Engineer: How does a binder cover exposed hydrophobic side chains when charged ones lie among them? That is the problem at this largely helical site on AriR, a two-component-system connector protein from Gammaproteobacteria.

The target sequence is: MHQQPDIYARLQDTALSDYFRNAGDKLVDESAVMSLAINSILQSEGHLNNKAIILWLIQALETTDDVVTADVIRKTLEIVVGYTMDDI

The starting nanobody is: QLQLVESGGGLVQAGGSMRLSCAASGTIIYYLVGWHRQAPGKQRELVAKIFMETTEYDDSVKGRFTISRDNTKNTVYLQMNSLKVEDTAVYYCAAVDKLDSEKVYWGQGTQVTVSS

This is the structural model for those sequences.
């Protein structure tokens, strides 16, 4: 018996986590980027929240020189910011 | 310290169009930028916002207003079409740095007056 880990279990923003859980094959690459971000934040003992994910994604985008990878990170960042707003 | 300067306001007849600009003194790539408006005697309200390529609009302006950006000019635009007298207000640009998210920067505002 094997259960796929729910990387979103510690993310309090249930709308954001449900969006990715329910995306199916539409967001495969973006979900992989989310997994990397969440795992990295949890390993560094950071609090897992939307702002931590945003910061991680911006740093990843700034260090990526592959155009295709950058596009995936940017789309992921746009999704998370959309669920984070906010006080503008 | 980011500075924002709005321009493009003025007098326009109902049904007309107008484009507002918000020029920033530095890069705004990772800023969430919004246009707000305040009509006389009313509270300031968010009209539209943009982050990178993602936009959101207040229901009262959907289909009539378009927010866009030009990162090479550090400028955000609000294209306003099919203007109504109810759109009369001072329009303000606001920006928040998503790297920091501690401070909101505001422009001085530009008056838009829609005459019937």
């Amino acid at each position: 018996m094997h259960q796929q880990p729910d990387i979103y279990a510690r993310l309090q923003d249930t709308a954001l986590s449900d969006y990715f859980r329910n995306a199916g094959d539409k967001l495969v690459d973006e979900s992989a980027v989310m997994s990397l971000a969440i795992n990295s934040i949890l390993q560094s003992e950071g609090h897992l929240n939307n702002k931590a994910i945003i910061l991680w994604l911006i740093q990843a985008l700034e260090t990526t020189d592959d155009v295709v990878t950058a596009d995936v990170i940017r789309k992921t960042l746009e999704i998370v910011v959309g669920y984070t707003m906010d006080d503008i | 310290q980011l500075q924002l300067v709005e321009s493009g306001g003025g007098l326009v007849q109902a049904g007309g169009s107008m484009r507002l600009s918000c020029a920033a003194s530095g890069t705004i790539i990772y800023y969430l930028v919004g246009w707000h408006r305040q009509a006389p005697g009313k509270q300031r309200e968010l009209v539209a916002k943009i982050f990178m390529e993602t936009t959101e609009y207040d229901d009262s302006v959907k289909g009539r207003f378009t927010i866009s950006r030009d990162n090479t000019k550090n400028t955000v635009y609000l294209q306003m079409n099919s203007l109504k007298v109810e759109d009369t207000a001072v329009y303000y640009c606001a920006a928040v740095d998503k790297l920091d998210s501690e401070k909101v920067y505001w422009g001085q505002g530009t008056q838009v007056t829609v005459s019937s």

Analyst: All structures and binding outcomes here are computed, not measured. Numbering runs sequentially along each chain, without an antibody scheme.

Initially, the binder's CDR1 places Tyr30 against target Ile58 and Glu62, while CDR2 lies along target Arg74, Leu77, Glu78 and Val81. Binder Leu32, His36, Leu46, Lys49, Ala94 and Val96 gather around the target's terminal Ile88. Each mutant is built on and compared with the reference, the best design so far.

Engineer: I need a binder at least as good as the starting one. Does Met52Leu clear that bar?

Analyst: Yes, it is predicted to surpass it, and becomes the reference. In CDR2, leucine touches target Arg74, Leu77 and Glu78, just as methionine does. Elsewhere, binder Tyr30 gains contact with target Leu77, while binder Lys49 loses target Met85. Leucine is less flexible, so it may fill the same space at a lower cost in ordering.

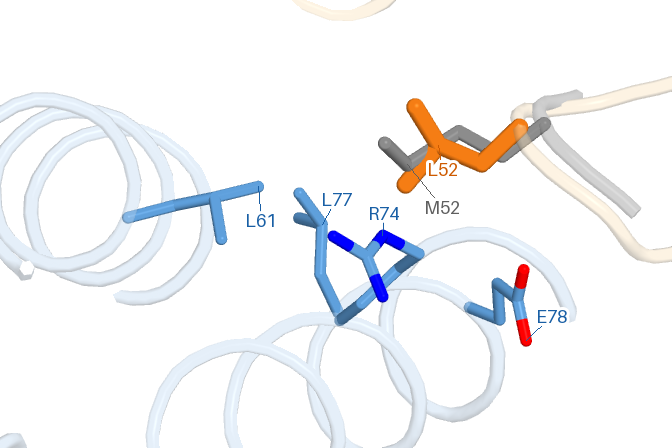
Met52Leu near target Leu61, Arg74, Leu77 and Glu78, with the old side chain gray, the new one orange and target residues blue. Throughout, dashed lines are the polar contacts of just the one model drawn; the discussion ignores those that don't recur across predictions.

Engineer: What is your best estimate of whether Val96Ile strengthens, weakens or preserves binding?

Analyst: Preserves it, by this estimate, so the reference keeps valine. This CDR3 valine rests against target Met85 and Ile88. Isoleucine touches only Ile88, which binder His36 now leans on too. The extra carbon brings no evident benefit.

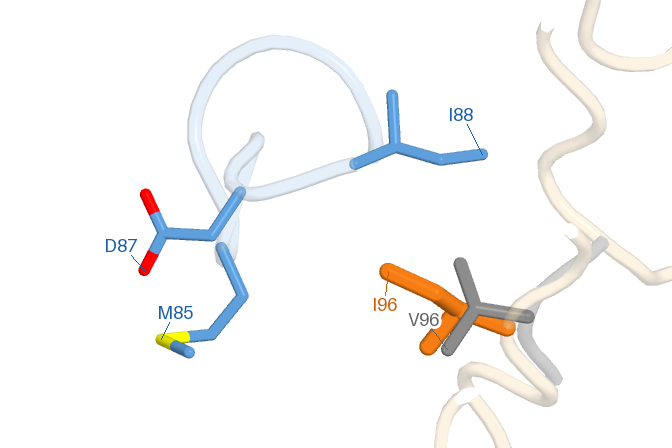
Val96Ile beside target Met85, Asp87 and Ile88.

Engineer: What happens to binding in the Phe51Leu mutant?

Analyst: It likely drops sharply. The CDR2 phenylalanine lies across target Leu77, Glu78 and Val81, whereas the mutant has no reliably predicted placement. Leucine is hydrophobic too, which suggests that this stretch of helix needs the broad, flat face of a ring.

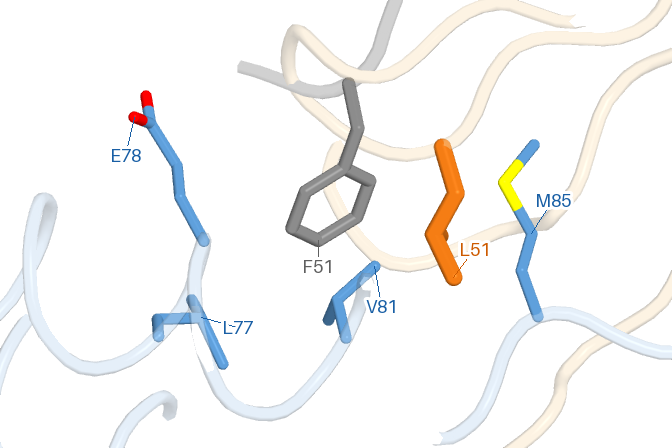
Phe51Leu with target Leu77, Glu78, Val81 and Met85.

Engineer: Does Ala94Asp at least match the reference?

Analyst: No, it is predicted to fall far short. Alanine, at the base of CDR3, touches target Ile88. No dependable complex emerges with aspartate, plausibly because it would bury a charge against a hydrocarbon side chain.

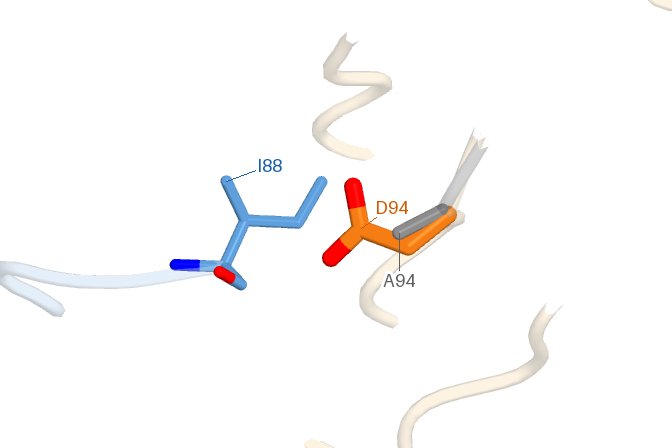
Ala94Asp overlaid on the reference pose, beside target Ile88.

Engineer: Would you expect Phe51Tyr to strengthen, weaken or preserve binding?

Analyst: Strengthen it, by this estimate, and Tyr51 joins Leu52 in the reference. The ring keeps its contacts with target Leu77, Glu78 and Val81, and binder His36 gains contact with target Ile88. No hydrogen bond appears for the new hydroxyl, so the local contacts do not explain the gain.

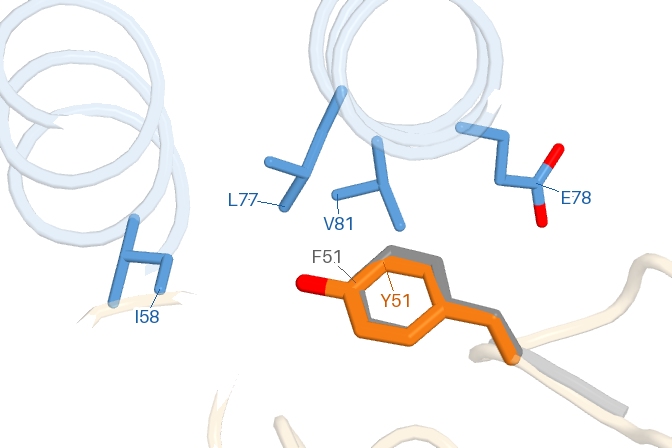
Phe51Tyr with target Ile58, Leu77, Glu78 and Val81.

Engineer: How does binding respond to Tyr51Ser?

Analyst: It likely falls steeply. The modelled binder sits differently, with serine touching target Ile88 instead of tyrosine's partners Leu77, Glu78 and Val81. A small polar side chain presumably cannot hold CDR2 against that helix.

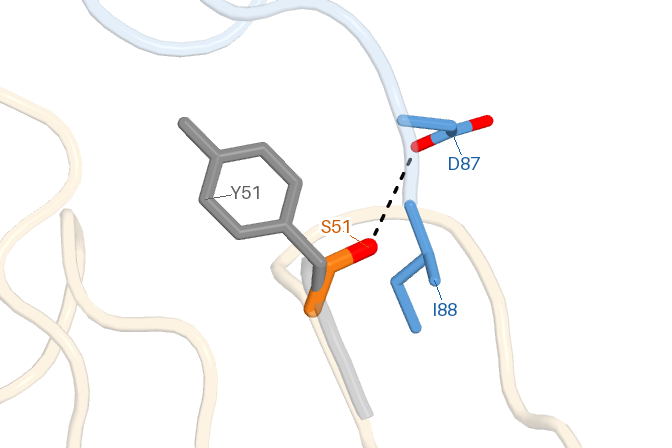
Tyr51Ser near target Asp87 and Ile88, with the reference binder overlaid on the mutant's pose.

Engineer: Is Tyr51Ile at least as good as the reference?

Analyst: No, it is computed to be far worse. The model cannot place this mutant with confidence, so nothing clearly replaces the ring on target Leu77, Glu78 and Val81. Together with leucine and serine, this suggests that aromatic shape matters beyond hydrophobicity alone.

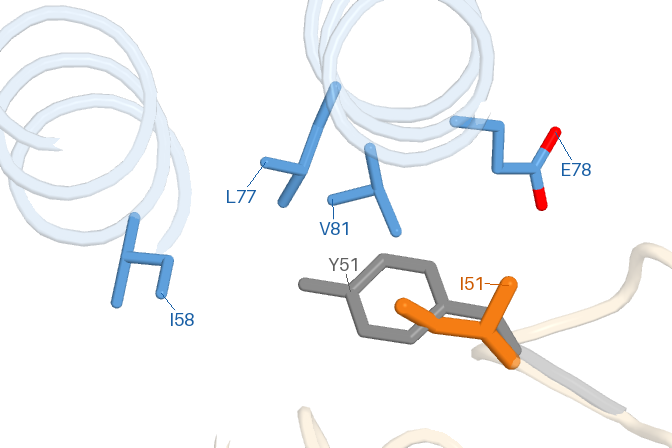
Tyr51Ile overlaid on the reference pose, with target Ile58, Leu77, Glu78 and Val81.

Engineer: What is your estimate for Tyr30Phe: stronger, weaker or unchanged?

Analyst: Much weaker, by this estimate. The CDR1 tyrosine touches target Ile58, Glu62 and Leu77 and forms a hydrogen bond to Glu62. Phenylalanine lacks only the hydroxyl, yet yields no trustworthy pose. I infer that the hydroxyl matters because it satisfies a carboxylate that the ring partly shields from water.

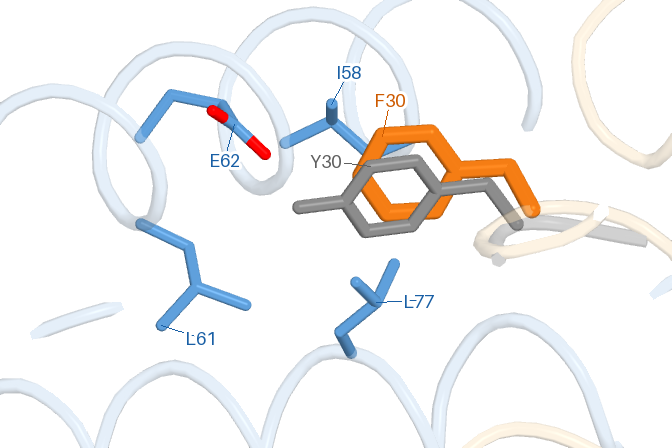
Tyr30Phe overlaid on the reference pose, with target Ile58, Leu61, Glu62 and Leu77.

Engineer: What happens to binding with Val96Arg?

Analyst: It likely goes down a long way. Valine gives target Ile88 a compact, nonpolar neighbor, and with arginine the binder's placement becomes uncertain. Although the target loop has acidic residues nearby, a long, charged side chain probably fits this spot poorly.

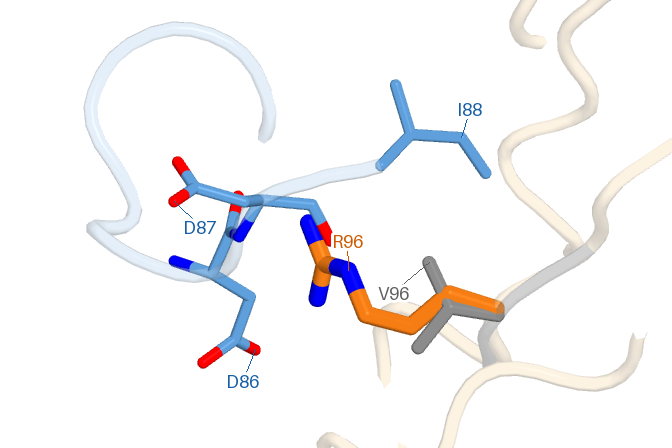
Val96Arg overlaid on the reference pose, near target Asp86, Asp87 and Ile88.

Engineer: Does Tyr30Trp meet the standard of the reference?

Analyst: No, the prediction puts it far below, with no convincing bound arrangement. Tryptophan can donate a hydrogen bond, but from a different position on a bulkier ring. It probably cannot reproduce both tyrosine's fit against target Ile58 and Leu77 and its bond to Glu62.

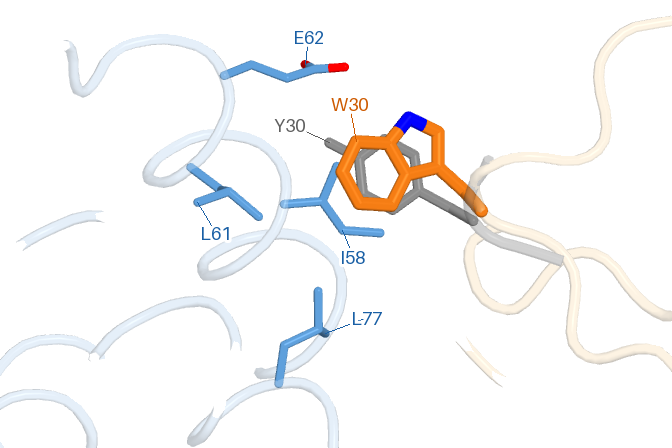
Tyr30Trp with target Ile58, Leu61, Glu62 and Leu77.

Engineer: By your best estimate, does Lys49Val strengthen, weaken or preserve binding?

Analyst: It is expected to weaken it greatly. Lysine, at the start of CDR2, lies against target Ile88, and the valine mutant has no well-defined pose. Valine may be too short to reach. No salt bridge appears for the lysine, so any role for its charge is unclear.

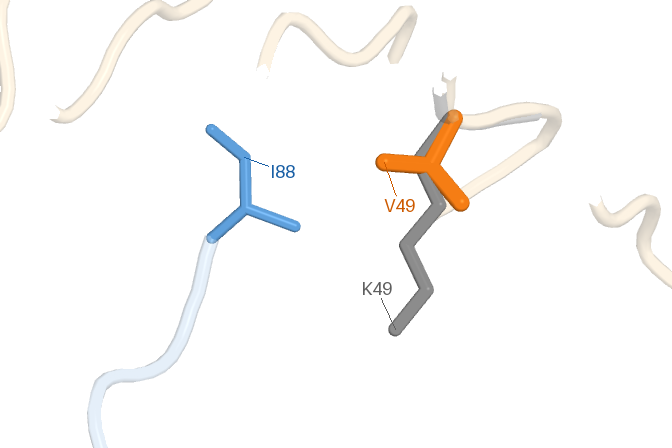
Lys49Val overlaid on the reference pose, beside target Ile88.

Engineer: What does Asp100Ser do to binding?

Analyst: It likely lowers it. Neither side chain at this CDR3 position makes a lasting contact with the target, so the contacts offer no explanation. An effect on the loop's shape is possible.

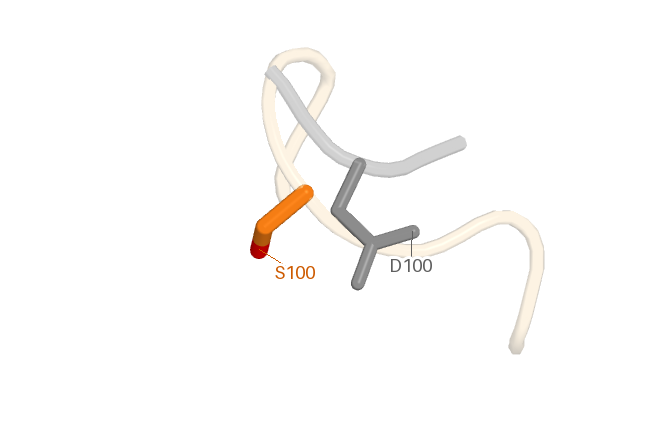
Asp100Ser, with no target residue near enough to be drawn.

Engineer: Does Lys98Trp clear the bar set by the reference?

Analyst: No, it is predicted to miss by a wide margin. This CDR3 lysine touches target Val81 and forms a hydrogen bond to the backbone of target Asp86. Tryptophan gives no reliable complex, perhaps because its large, rigid ring crowds the place where the target's helix gives way to a loop.

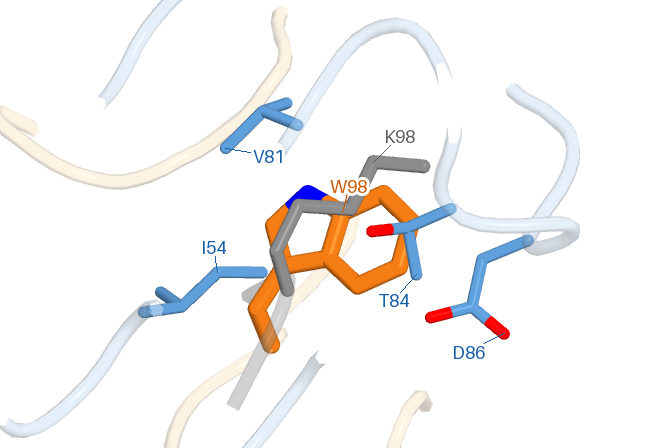
Lys98Trp overlaid on the reference pose, with target Ile54, Val81, Thr84 and Asp86.

Engineer: Could you estimate which way Glu53Ser moves binding, if at all?

Analyst: It weakens it, by this estimate. The CDR2 glutamate rests against target Arg74 and forms a salt bridge with it, though it also sits near the like charge of target Asp71. Serine keeps the backbone hydrogen bond to target Glu78 and adds a side-chain bond there, but loses Arg74. That loss seems to outweigh the new bond.

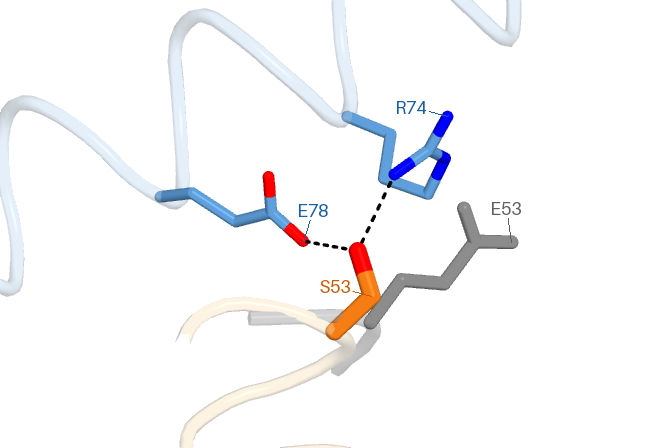
Glu53Ser beside target Arg74 and Glu78.

Engineer: What happens to binding in the Lys98Pro mutant?

Analyst: It likely goes up greatly, and Pro98 is carried forward with Tyr51 and Leu52. Proline gives up the hydrogen bond to target Asp86, keeps Val81 and adds Met85. Binder Leu32 and Val96 also gain contact with Met85. Proline's compact ring restricts the backbone and may shape CDR3 so that these nonpolar groups close around the methionine. Lysine's bond appears dispensable, which points to bulk as tryptophan's problem.

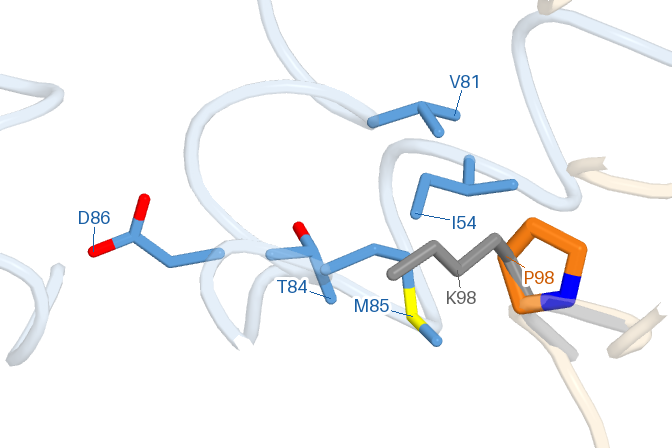
Lys98Pro with target Ile54, Val81, Thr84, Met85 and Asp86.

Engineer: Is Glu53Thr at least as good as this new reference?

Analyst: Yes, it is predicted to match it, though the reference keeps glutamate. Threonine loses the salt bridge but still lies against target Arg74, forms hydrogen bonds to Arg74 and Glu78, and retains the backbone bond to Glu78. Serine was tested on an earlier reference, but the comparison suggests that engaging Arg74 matters more than carrying a negative charge.

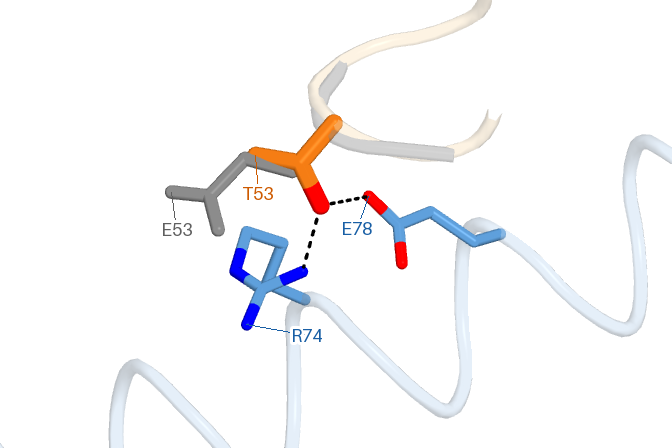
Glu53Thr beside target Arg74 and Glu78.

Engineer: Would Tyr51Phe strengthen, weaken or preserve binding here?

Analyst: Preserve it, by this estimate, and tyrosine stays. Either ring covers target Leu77, Glu78 and Val81, and with phenylalanine, binder Pro98 also reaches target Ile54. Tyrosine's earlier advantage does not show with Pro98 present, so the hydroxyl's value seems to depend on the rest of the binder.

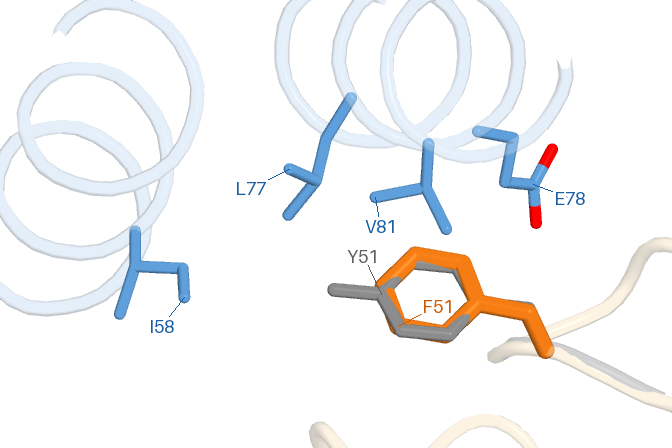
Tyr51Phe with target Ile58, Leu77, Glu78 and Val81.

Engineer: Which design ranks best overall?

Analyst: Phe51Tyr/Met52Leu/Lys98Pro, which is predicted to bind far better than the starting nanobody and has a confidently modelled interface.

Its sequence is: QLQLVESGGGLVQAGGSMRLSCAASGTIIYYLVGWHRQAPGKQRELVAKIYLETTEYDDSVKGRFTISRDNTKNTVYLQMNSLKVEDTAVYYCAAVDPLDSEKVYWGQGTQVTVSS

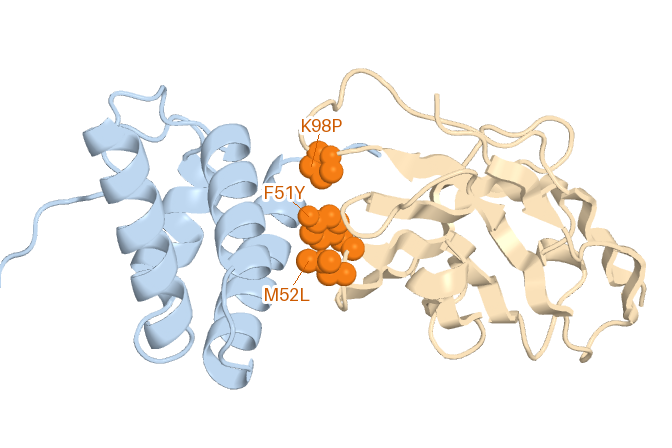
The whole complex, with the target pale blue, the binder pale orange and the Phe51Tyr/Met52Leu/Lys98Pro side chains as orange spheres.

Engineer: What does this target want from a binder?

Analyst: The predictions favor aromatic rings against its helices. At binder position 30 they favor tyrosine, which covers target Ile58, Leu61 and Leu77 while bonding to Glu62. Position 51 takes tyrosine or phenylalanine across target Leu77, Glu78 and Val81. Next to it, leucine is preferred to methionine at 52, and 53 does best with a residue that engages target Arg74, either glutamate or threonine.

Around the target's Met85 and Ile88, they favor compact, nonpolar binder residues: alanine at 94, valine or isoleucine at 96, and proline at 98. Binder Lys49 and Asp100 are worth keeping, although the reasons are less clear.

They argue against aliphatic or small polar residues at 51, phenylalanine or tryptophan at 30, tryptophan at 98, and charges at 94 or 96. The pattern they favor is a close fit over the hydrophobic surface, with polar partners for target Glu62 and Arg74.